Nanobody substitutions at the surface of a HAD-IB family hydrolase

An arginine projecting from a helix was the landmark of this site on the target, a HAD-IB family hydrolase from Alphaproteobacteria. The binder was a 118-residue nanobody, and both chains were numbered sequentially. All structures and binding outcomes here came from computation, and none was measured.

Target sequence: MTSAHLSSVPATAPDLVVFDLDQTITTNDTYVYFLLSVLRKRPWRLVYCIPLPFAVAMHKMGLRNNTWLKRVFLRAICGGCEREFVEQLGDDVAGRVISKKLRPGAIPVLERHKNRGDRIAIATASIDIYALAIAERLGIDKVDVLCTQAQWNGSKLTGDLASQNLYGSNKTRAVQNWAESAGRSDIDVAYSDHHSDFSLLESARHGVAVNPNDRLMKLASEADLEVVDWNVIG

Starting nanobody: EVQLVESGGGLVQPGGSLRLSCTASGMISGIDFMGWYRQAPGNQRELAATIFDSGRTLYADSVKGRFTISRDKNTVYLQMNSLKPEDTAVYYCHLGIARGIGTGQFYWGQGTQVTVSS

Predicted structure:
């Protein structure tokens, strides 16, 4: 597919642009990074992690879905943790992501969309605790952050989710709802690295596979989606 | 070819100040951002500050409120106040020229040493 010449017509409505967060803007999985940070601060919680290899095996055998696995991990590592600890740690994690874990190519692309006046959303399965803090540092308004929400009971995390896990079709649906709130039936550009977001990438007028995993690379080739490498320098 | 010339590093006592500068030379048009990364011995290179063509800035949490980045055409400055021993690192000038959504040209300086010790 040839690069379409970007509009030379002034005064058009701003583009709607969606970025996945984990391994698209960042080089790492921020959920895993956050969980490891909790364990670093509270190593006694490793006792609750003993059953986790079994949970992973059940997921890989198809007996439990991705959302169930996320809940099991969140409960084991963060269940019962108090709000002040969790929010401070999420803020600290966000700072480390910004300083150490950004893909070099992601930031100039994000900035170019901002300079064009585009409306930018982040759509991520990652948890609001740190995803909102990362987005804030990237200059993305909270209302444009579509993320999975952790459940609280009073001042403590339950280890469950207060929203659907924004993964796969749930993410695509959330993005569609966001576009509709802006008066649009579609989005203009979507960026993601992972095959679970293929429906999102296809739904955009311009889907872009960023440093894709093997399955997305194959799907992108078959669907003639643009593929980019945001780790390339020079 | 783009070349980055850094200056302003040196030795300073804790609480002191330094001003780094970096000038981009060569056939340069369309610089999207300029900034500074730093690398302490045994650590990975990390962002310190970036300034975009729009004037927007991005700072690492560890330097917010103490460092100020600014840009005048092809020269970027980093004013470093209230320096701490933890700021000791080689500071690398960095710039990017984005060509579309996935093809960019990113350049690094040779680095300038900043040492904060009593």
């Amino acid at each position: 597919m040839t690069s379409a010449h970007l509009s030379s017509v002034p005064a058009t409505a701003p583009d709607l642009v969606v970025f996945d967060l984990d391994q698209t803007i960042t080089t790492n999985d921020t959920y895993v990074y956050f969980l490891l940070s909790v364990l670093r601060k509270r190593p006694w919680r490793l006792v609750y992690c003993i059953p986790l290899p079994f949970a992973v095996a059940m997921h890989k055998m198809g007996l439990r879905n991705n959302t169930w696995l996320k809940r099991v991990f969140l409960r084991a590592i963060c269940g019962g943790c108090e709000r002040e600890f969790v929010e401070q740690l999420g803020d600290d994690v966000a700072g480390r992501v910004i300083s150490k874990k950004l893909r070099p190519g992601a930031i100039p692309v994000l900035e170019r969309h901002k300079n064009r006046g585009d409306r930018i959303a982040i759509a991520t399965a990652s948890i609001d605790i740190y995803a909102l803090a990362i987005a804030e540092r990237l200059g993305i308004d909270k209302v444009d952050v579509l993320c999975t929400q952790a459940q609280w009971n009073g001042s403590k995390l339950t280890g469950d989710l207060a929203s659907q896990n924004l993964y796969g079709s749930n993410k695509t649906r959330a993005v569609q709802n966001w576009a509709e709130s802006a008066g649009r039936s579609d989005i203009d550009v979507a960026y993601s690295d992972h095959h679970s977001d293929f429906s999102l990438l296809e739904s955009a007028r311009h889907g872009v596979a960023v440093n894709p995993n093997d399955r997305l690379m194959k799907l992108a080739s078959e669907a003639d989606l643009e593929v980019v490498d945001w780790n390339v320098i020079g | 070819e783009v070349q980055l010339v850094e200056s302003g590093g040196g030795l300073v006592q804790p609480g002191g100040s330094l001003r780094l500068s970096c000038t981009a030379s060569g056939m340069i048009s369309g610089i999207d951002f300029m900034g500074w990364y730093r690398q302490a011995p045994g650590n990975q290179r990390e962002l310190a500050a970036t300034i975009f063509d729009s004037g927007r800035t991005l700072y690492a949490d560890s330097v917010k409120g103490r460092f100020t980045i600014s840009r005048d055409k092809n020269t970027v400055y980093l004013q470093m106040n209230s320096l701490k021993p933890e700021d000791t690192a080689v500071y690398y000038c960095h710039l990017g020229i984005a060509r579309g959504i996935g093809t960019g040209q990113f350049y690094w300086g040779q680095g300038t040493q900043v040492t904060v010790s009593s």

That arginine, target Arg112, began in a salt bridge with Asp32 of the binder's CDR1. CDR2 lay by target Glu111, CDR3 reached the strands carrying target Tyr191 and Val208, and the framework met target Ser99 and Lys100. The starting nanobody served as the first running best.

Variant 1. For binding to the target, p.Phe52Pro/p.Ile101Leu was predicted to be strongly detrimental. Phe52 in CDR2 had rested against target Ile107 and Glu111, and Ile101 in CDR3 against Tyr191, Val208, Glu226 and Val228. The nanobody adopted a different pose, with Pro52 at target Ser221 and the Leu101 backbone hydrogen-bonded to target Asp214. Proline may have distorted CDR2, although neither substitution was tested alone.

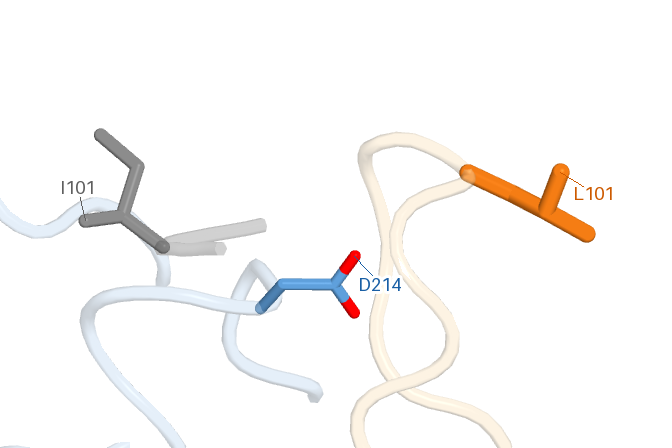
The p.Ile101Leu substitution near target Asp214, with the old binder laid onto the new pose, the old side chain gray, the new one orange and target residues blue. The close-ups each come from a single predicted structure, whose polar contacts are dashed; the description keeps to bonds found in a majority of the models.

Variant 2. The p.Gly102Phe/p.Phe106Gln mutant was expected to bind more avidly than the running best, and replaced it. In CDR3, where Gly102 had only grazed the target, Phe102 lay against Tyr191, Val208 and Glu226 and made a backbone hydrogen bond to Trp230. It took over this role from binder Ile101, which, along with Thr103, now formed a backbone hydrogen bond to target Arg112. Gln106 gave up the old ring's contact with target Pro108 but hydrogen-bonded to the backbones of Pro104 and Gly234. The gain plausibly reflected this whole rearrangement.

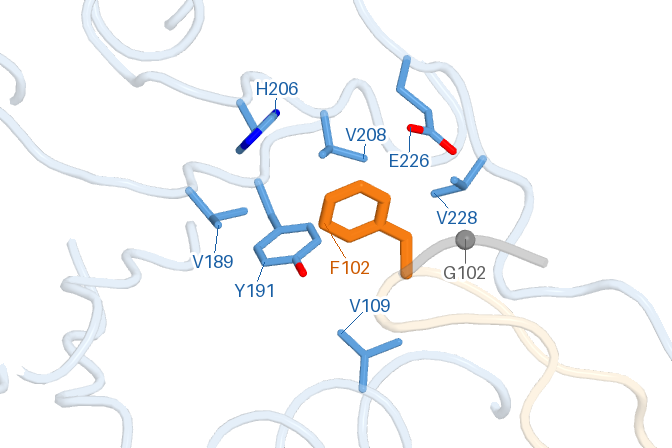
The p.Gly102Phe substitution among target Tyr191, Val208 and Glu226, with the old binder laid onto the new pose.

Variant 3. The computed outcome of p.Ser54Leu/p.Leu58Ile was a less stable complex. In CDR2, Leu54 touched target Asn115 but had no hydroxyl to continue the serine's hydrogen bond to Glu111. Ile58, branched closer to the backbone, only skimmed target Ile98, on which leucine had rested. Either loss could have been responsible.

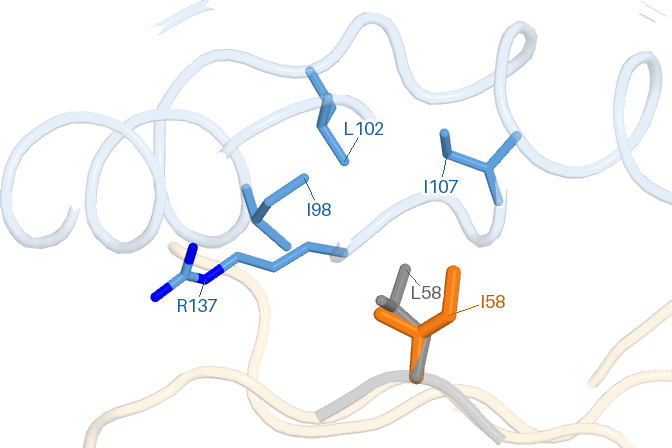
The p.Leu58Ile substitution near target Ile98, Ile107 and Arg137.

Variant 4. The change was p.Phe52Met/p.Ile101Val, and the predicted verdict was strongly destabilizing for binding. Met52 still met target Ile107 and Glu111, though without a flat, rigid ring. The shorter Val101 kept the backbone hydrogen bond to target Arg112 but no longer reached His113 or Arg116. Poorer packing at either position was a possible cause.

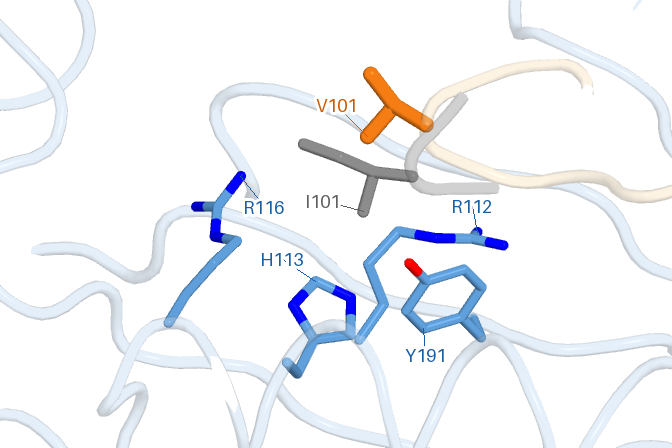
The p.Ile101Val substitution near target Arg112, His113 and Arg116.

Variant 5. In the model, p.Gly96Ala was highly detrimental to binding. Gly96 in CDR3 had made no steady contact, whereas alanine touched target Pro108, and binder Gln106 lost its hydrogen bond to the backbone of target Pro104. Even a methyl group may have crowded the loop or restricted a conformation that glycine allowed.

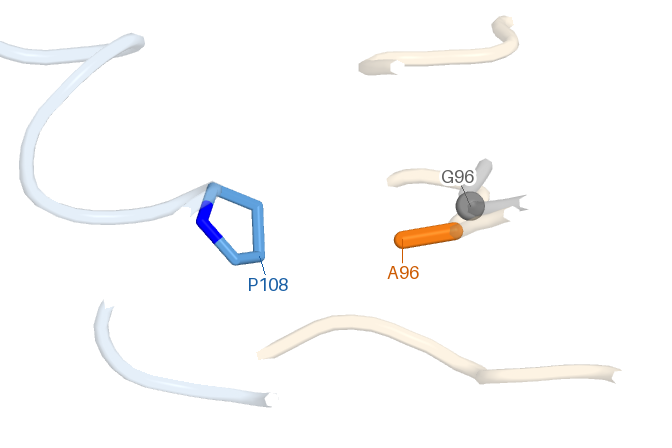
The p.Gly96Ala substitution beside target Pro108.

Variant 6. The p.Asp32Gly/p.Phe102Trp mutant was predicted to bind far less avidly than the running best. Gly32 abandoned the salt bridge to target Arg112, and the backbone hydrogen bonds from binder Ile101 and Thr103 to that arginine also disappeared. Trp102 kept the phenylalanine's contacts and added target Val189 and His206. The wider ring either failed to compensate for these losses or helped cause them by displacing CDR3.

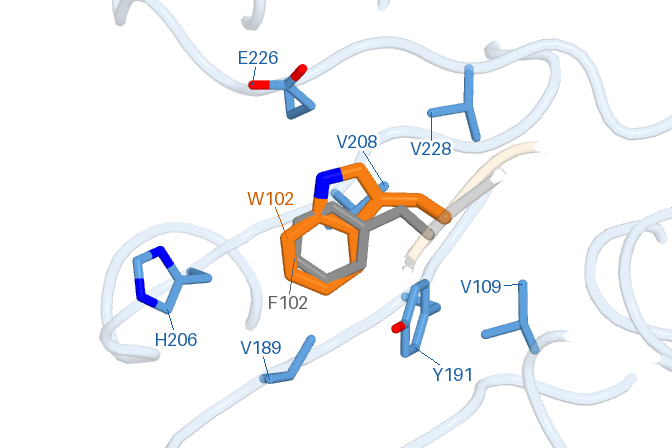
The p.Phe102Trp substitution among target Val189, Tyr191, His206, Val208 and Glu226.

Variant 7. As modelled, p.Asp32Lys/p.Arg56Gly greatly destabilized the complex. No reliable pose emerged, so the new contacts were unknown. Lysine put a positive charge where Asp32 had paired with target Arg112. Glycine removed the CDR2 side chain that had formed a salt bridge with target Glu111 and a hydrogen bond with Asn115. Disrupting both charge pairs was the likely explanation.

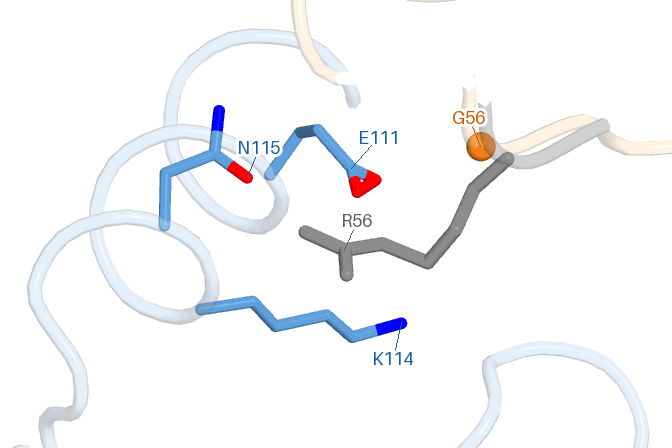
The p.Arg56Gly substitution near target Glu111, Lys114 and Asn115.

Variant 8. For p.Ser54Arg/p.Arg56Trp, the computed verdict was destabilizing for binding. Arg54 hydrogen-bonded to the backbone of target Asn115, and Trp56 lay against target Glu111 and Leu138. Glu111 thereby lost both its hydrogen bond from serine and its salt bridge from arginine. Moving the positive charge along CDR2 apparently did not make up for this.

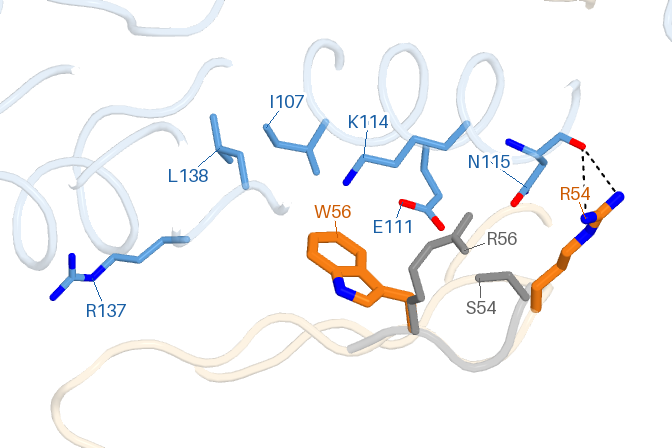
The p.Ser54Arg/p.Arg56Trp substitutions around target Glu111, Asn115 and Leu138.

Variant 9. The pair p.Arg56Leu/p.Phe102Tyr was predicted to be very detrimental to binding. The nanobody could not be placed with confidence. Leucine lacked the charge that had paired with target Glu111, while tyrosine added a hydroxyl to the ring at the largely hydrophobic patch around target Tyr191 and Val208. Their separate effects remained unresolved.

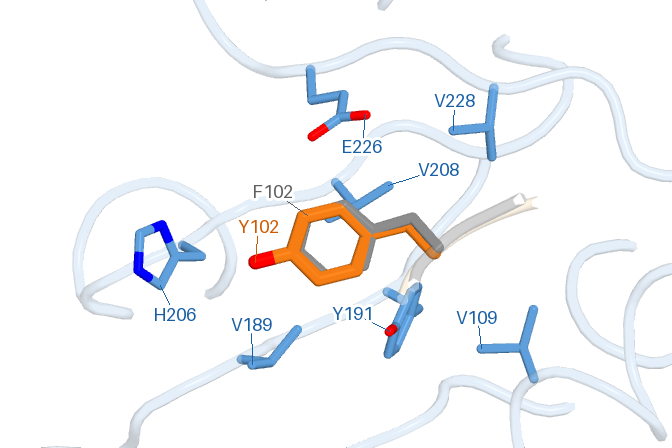
The p.Phe102Tyr substitution near target Tyr191, Val208 and Glu226.

Variant 10. The p.Asp32Glu mutant was expected to bind more avidly than the running best, and was carried forward. Glutamate preserved the salt bridge to target Arg112 and also lay against that residue, while binder Ala98 lost its contact there. The extra methylene probably let the same charge meet the arginine at a more comfortable distance.

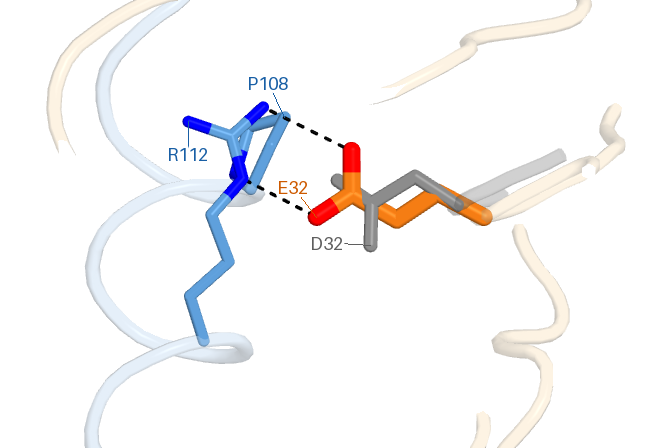
The p.Asp32Glu substitution beside target Pro108 and Arg112.

Variant 11. The modelled outcome of p.Phe33Tyr was a destabilized complex. Either ring at this CDR1 position rested on target Pro108, but with tyrosine, binder Gln106 lost its hydrogen bond to the backbone of target Pro104. The added hydroxyl found no hydrogen-bond partner on the target and may have disturbed the neighbouring CDR3.

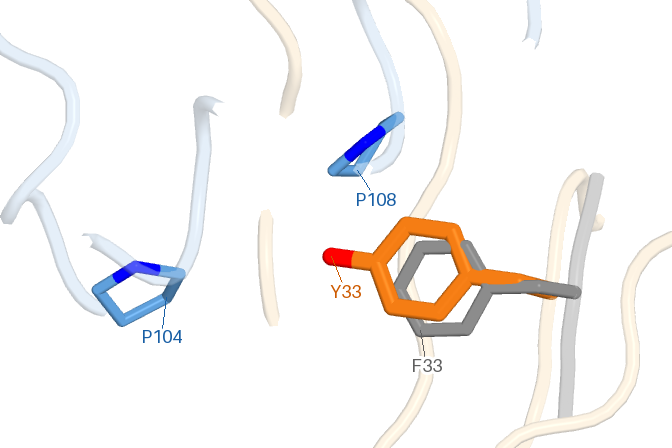
The p.Phe33Tyr substitution near target Pro104 and Pro108.

Variant 12. The substitution p.Glu32Trp drew a predicted verdict of strongly destabilizing. Tryptophan spread over target Pro108, Val109 and Arg112 and hydrogen-bonded to the Pro108 backbone, but the salt bridge was gone. Hydrogen bonds from binder Ser54 to target Glu111 and binder Thr103 to target Arg112 were lost too. Broader contact seemed a poor exchange for a negative charge here.

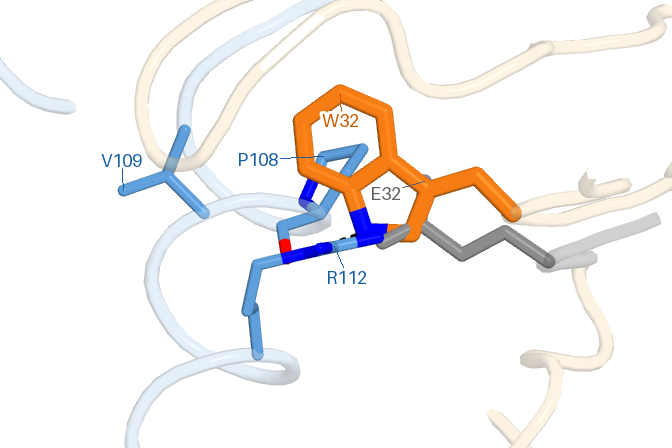
The p.Glu32Trp substitution against target Pro108, Val109 and Arg112.

Variant 13. For binding to the target, p.Ile101Arg/p.Gln105Arg was computed to be beneficial, and it became the running best. Arg101 retained the backbone hydrogen bond to target Arg112 and reached His206, despite approaching the like charge of Arg116. Arg105, also in CDR3, only brushed target Gly234, against which glutamine had rested. The His206 contact may have helped, but the contacts did not clearly explain the gain or assign it to either arginine.

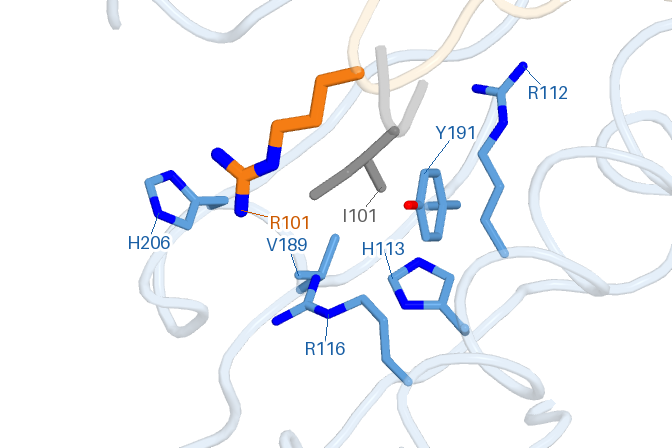
The p.Ile101Arg substitution near target Arg112, Arg116 and His206.

Variant 14. The p.Phe52Pro/p.Leu58Pro mutant was predicted to bind much less avidly than the running best. It yielded no dependable pose. Phe52 had covered target Ile107 and Glu111, and Leu58 had met target Ile98. Prolines have less reach and no backbone amide hydrogen, so they probably both removed this packing and deformed the CDR2 hairpin.

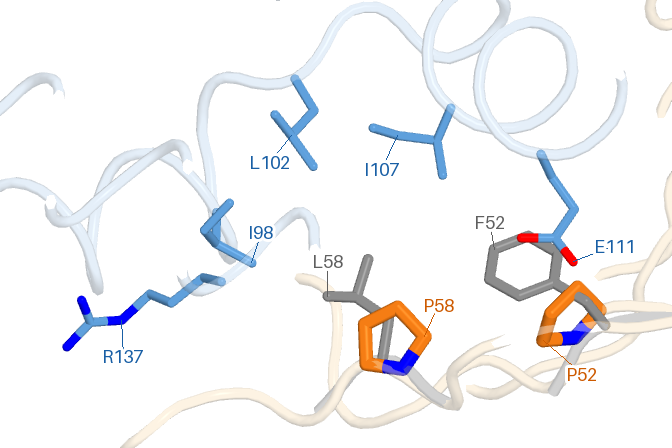
The p.Phe52Pro/p.Leu58Pro substitutions near target Ile98, Ile107 and Glu111, with the variant laid onto the earlier design's pose.

Variant 15. The computed effect of p.Phe102Asp/p.Gln106Phe was a large destabilization of the complex. Asp102 made no lasting contact, vacating target Tyr191 and Val208, and its charge was probably unwelcome near Glu226. Binder Thr103 also lost hold of target Arg112 and Val228. Phe106 regained target Pro108 but lacked the hydrogen bond to the Pro104 backbone. Losing the ring at 102 seemed the likelier cause, though it was not isolated.

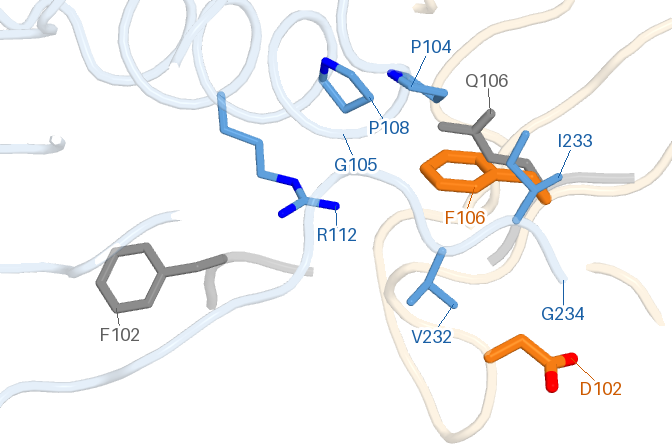
The p.Phe102Asp/p.Gln106Phe substitutions, with target Pro104, Pro108, Arg112 and Ile233.

Variant 16. With p.Ser54Asn/p.Gly104Leu, the modelled verdict was strongly destabilizing for binding. Asn54 lost the hydrogen bond to target Glu111 and only grazed Asn115. In CDR3, Leu104 pressed against target Val109 and Arg112, where glycine had hardly made contact. The pose shifted, and framework Glu46 and Leu47 lost contacts at target Ser99 and Lys100, suggesting that the added bulk levered the nanobody aside.

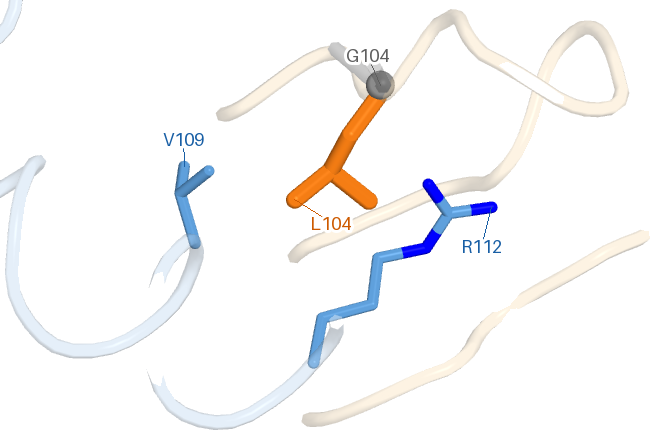
The p.Gly104Leu substitution beside target Val109 and Arg112, with the old binder laid onto the new pose.

Variant 17. In the prediction, p.Ala98Lys/p.Thr103Arg was highly detrimental to binding. In CDR3, Lys98 lay against target Arg112, which alanine had scarcely reached. Arg103 kept the threonine's contacts and added a salt bridge to target Glu226 and a hydrogen bond to the Val227 backbone. These gains did not explain the outcome, although crowding more positive charge around Arg112 might have.

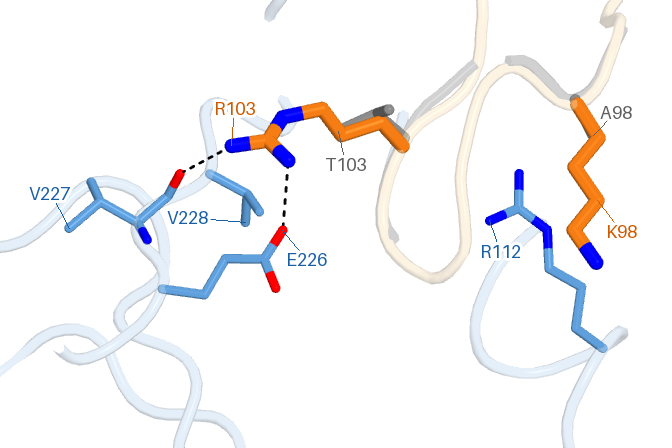
The p.Ala98Lys/p.Thr103Arg substitutions near target Arg112, Glu226, Val227 and Val228.

The best design overall was variant 13, which carried p.Asp32Glu/p.Ile101Arg/p.Gly102Phe/p.Gln105Arg/p.Phe106Gln. It was predicted to bind far better than the starting nanobody, with a confidently modelled interface.

Final nanobody: EVQLVESGGGLVQPGGSLRLSCTASGMISGIEFMGWYRQAPGNQRELAATIFDSGRTLYADSVKGRFTISRDKNTVYLQMNSLKPEDTAVYYCHLGIARGRFTGRQYWGQGTQVTVSS

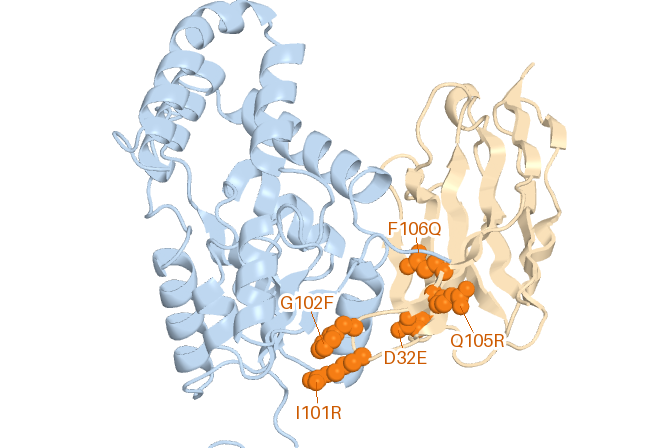
The whole final complex, with the target pale blue, the binder pale orange and side chains that differ from the start as orange spheres.

The predictions favored a binder built around the target's adjacent charges. Target Arg112 was best served by an acid at binder position 32, glutamate over aspartate, with backbone hydrogen bonds from CDR3 residues 100, 101 and 103. Target Glu111 was met by a small hydroxyl at binder position 54 and an arginine at 56. Hydrophobic contacts came from phenylalanines at binder positions 33, 52 and 102, facing target Pro108, Ile107 and the Tyr191/Val208 patch respectively, and from binder Leu58 at target Ile98. Binder Gln106 bonded to the target's loop backbone, while framework residues 44, 46 and 47 held target Ser99 and Lys100.

The models argued against removing the acid at binder position 32, adding a hydroxyl at 33 or enlarging Gly96. On the weaker evidence of paired substitutions, they also disfavored prolines in CDR2, loss of the partners of target Glu111, replacement of binder Phe102, bulk at 104 and positive side chains at 98 and 103. Arginines at 101 and 105 were favored together, but added contacts generally did not repay the loss of a charge pair or a disturbance of the pose.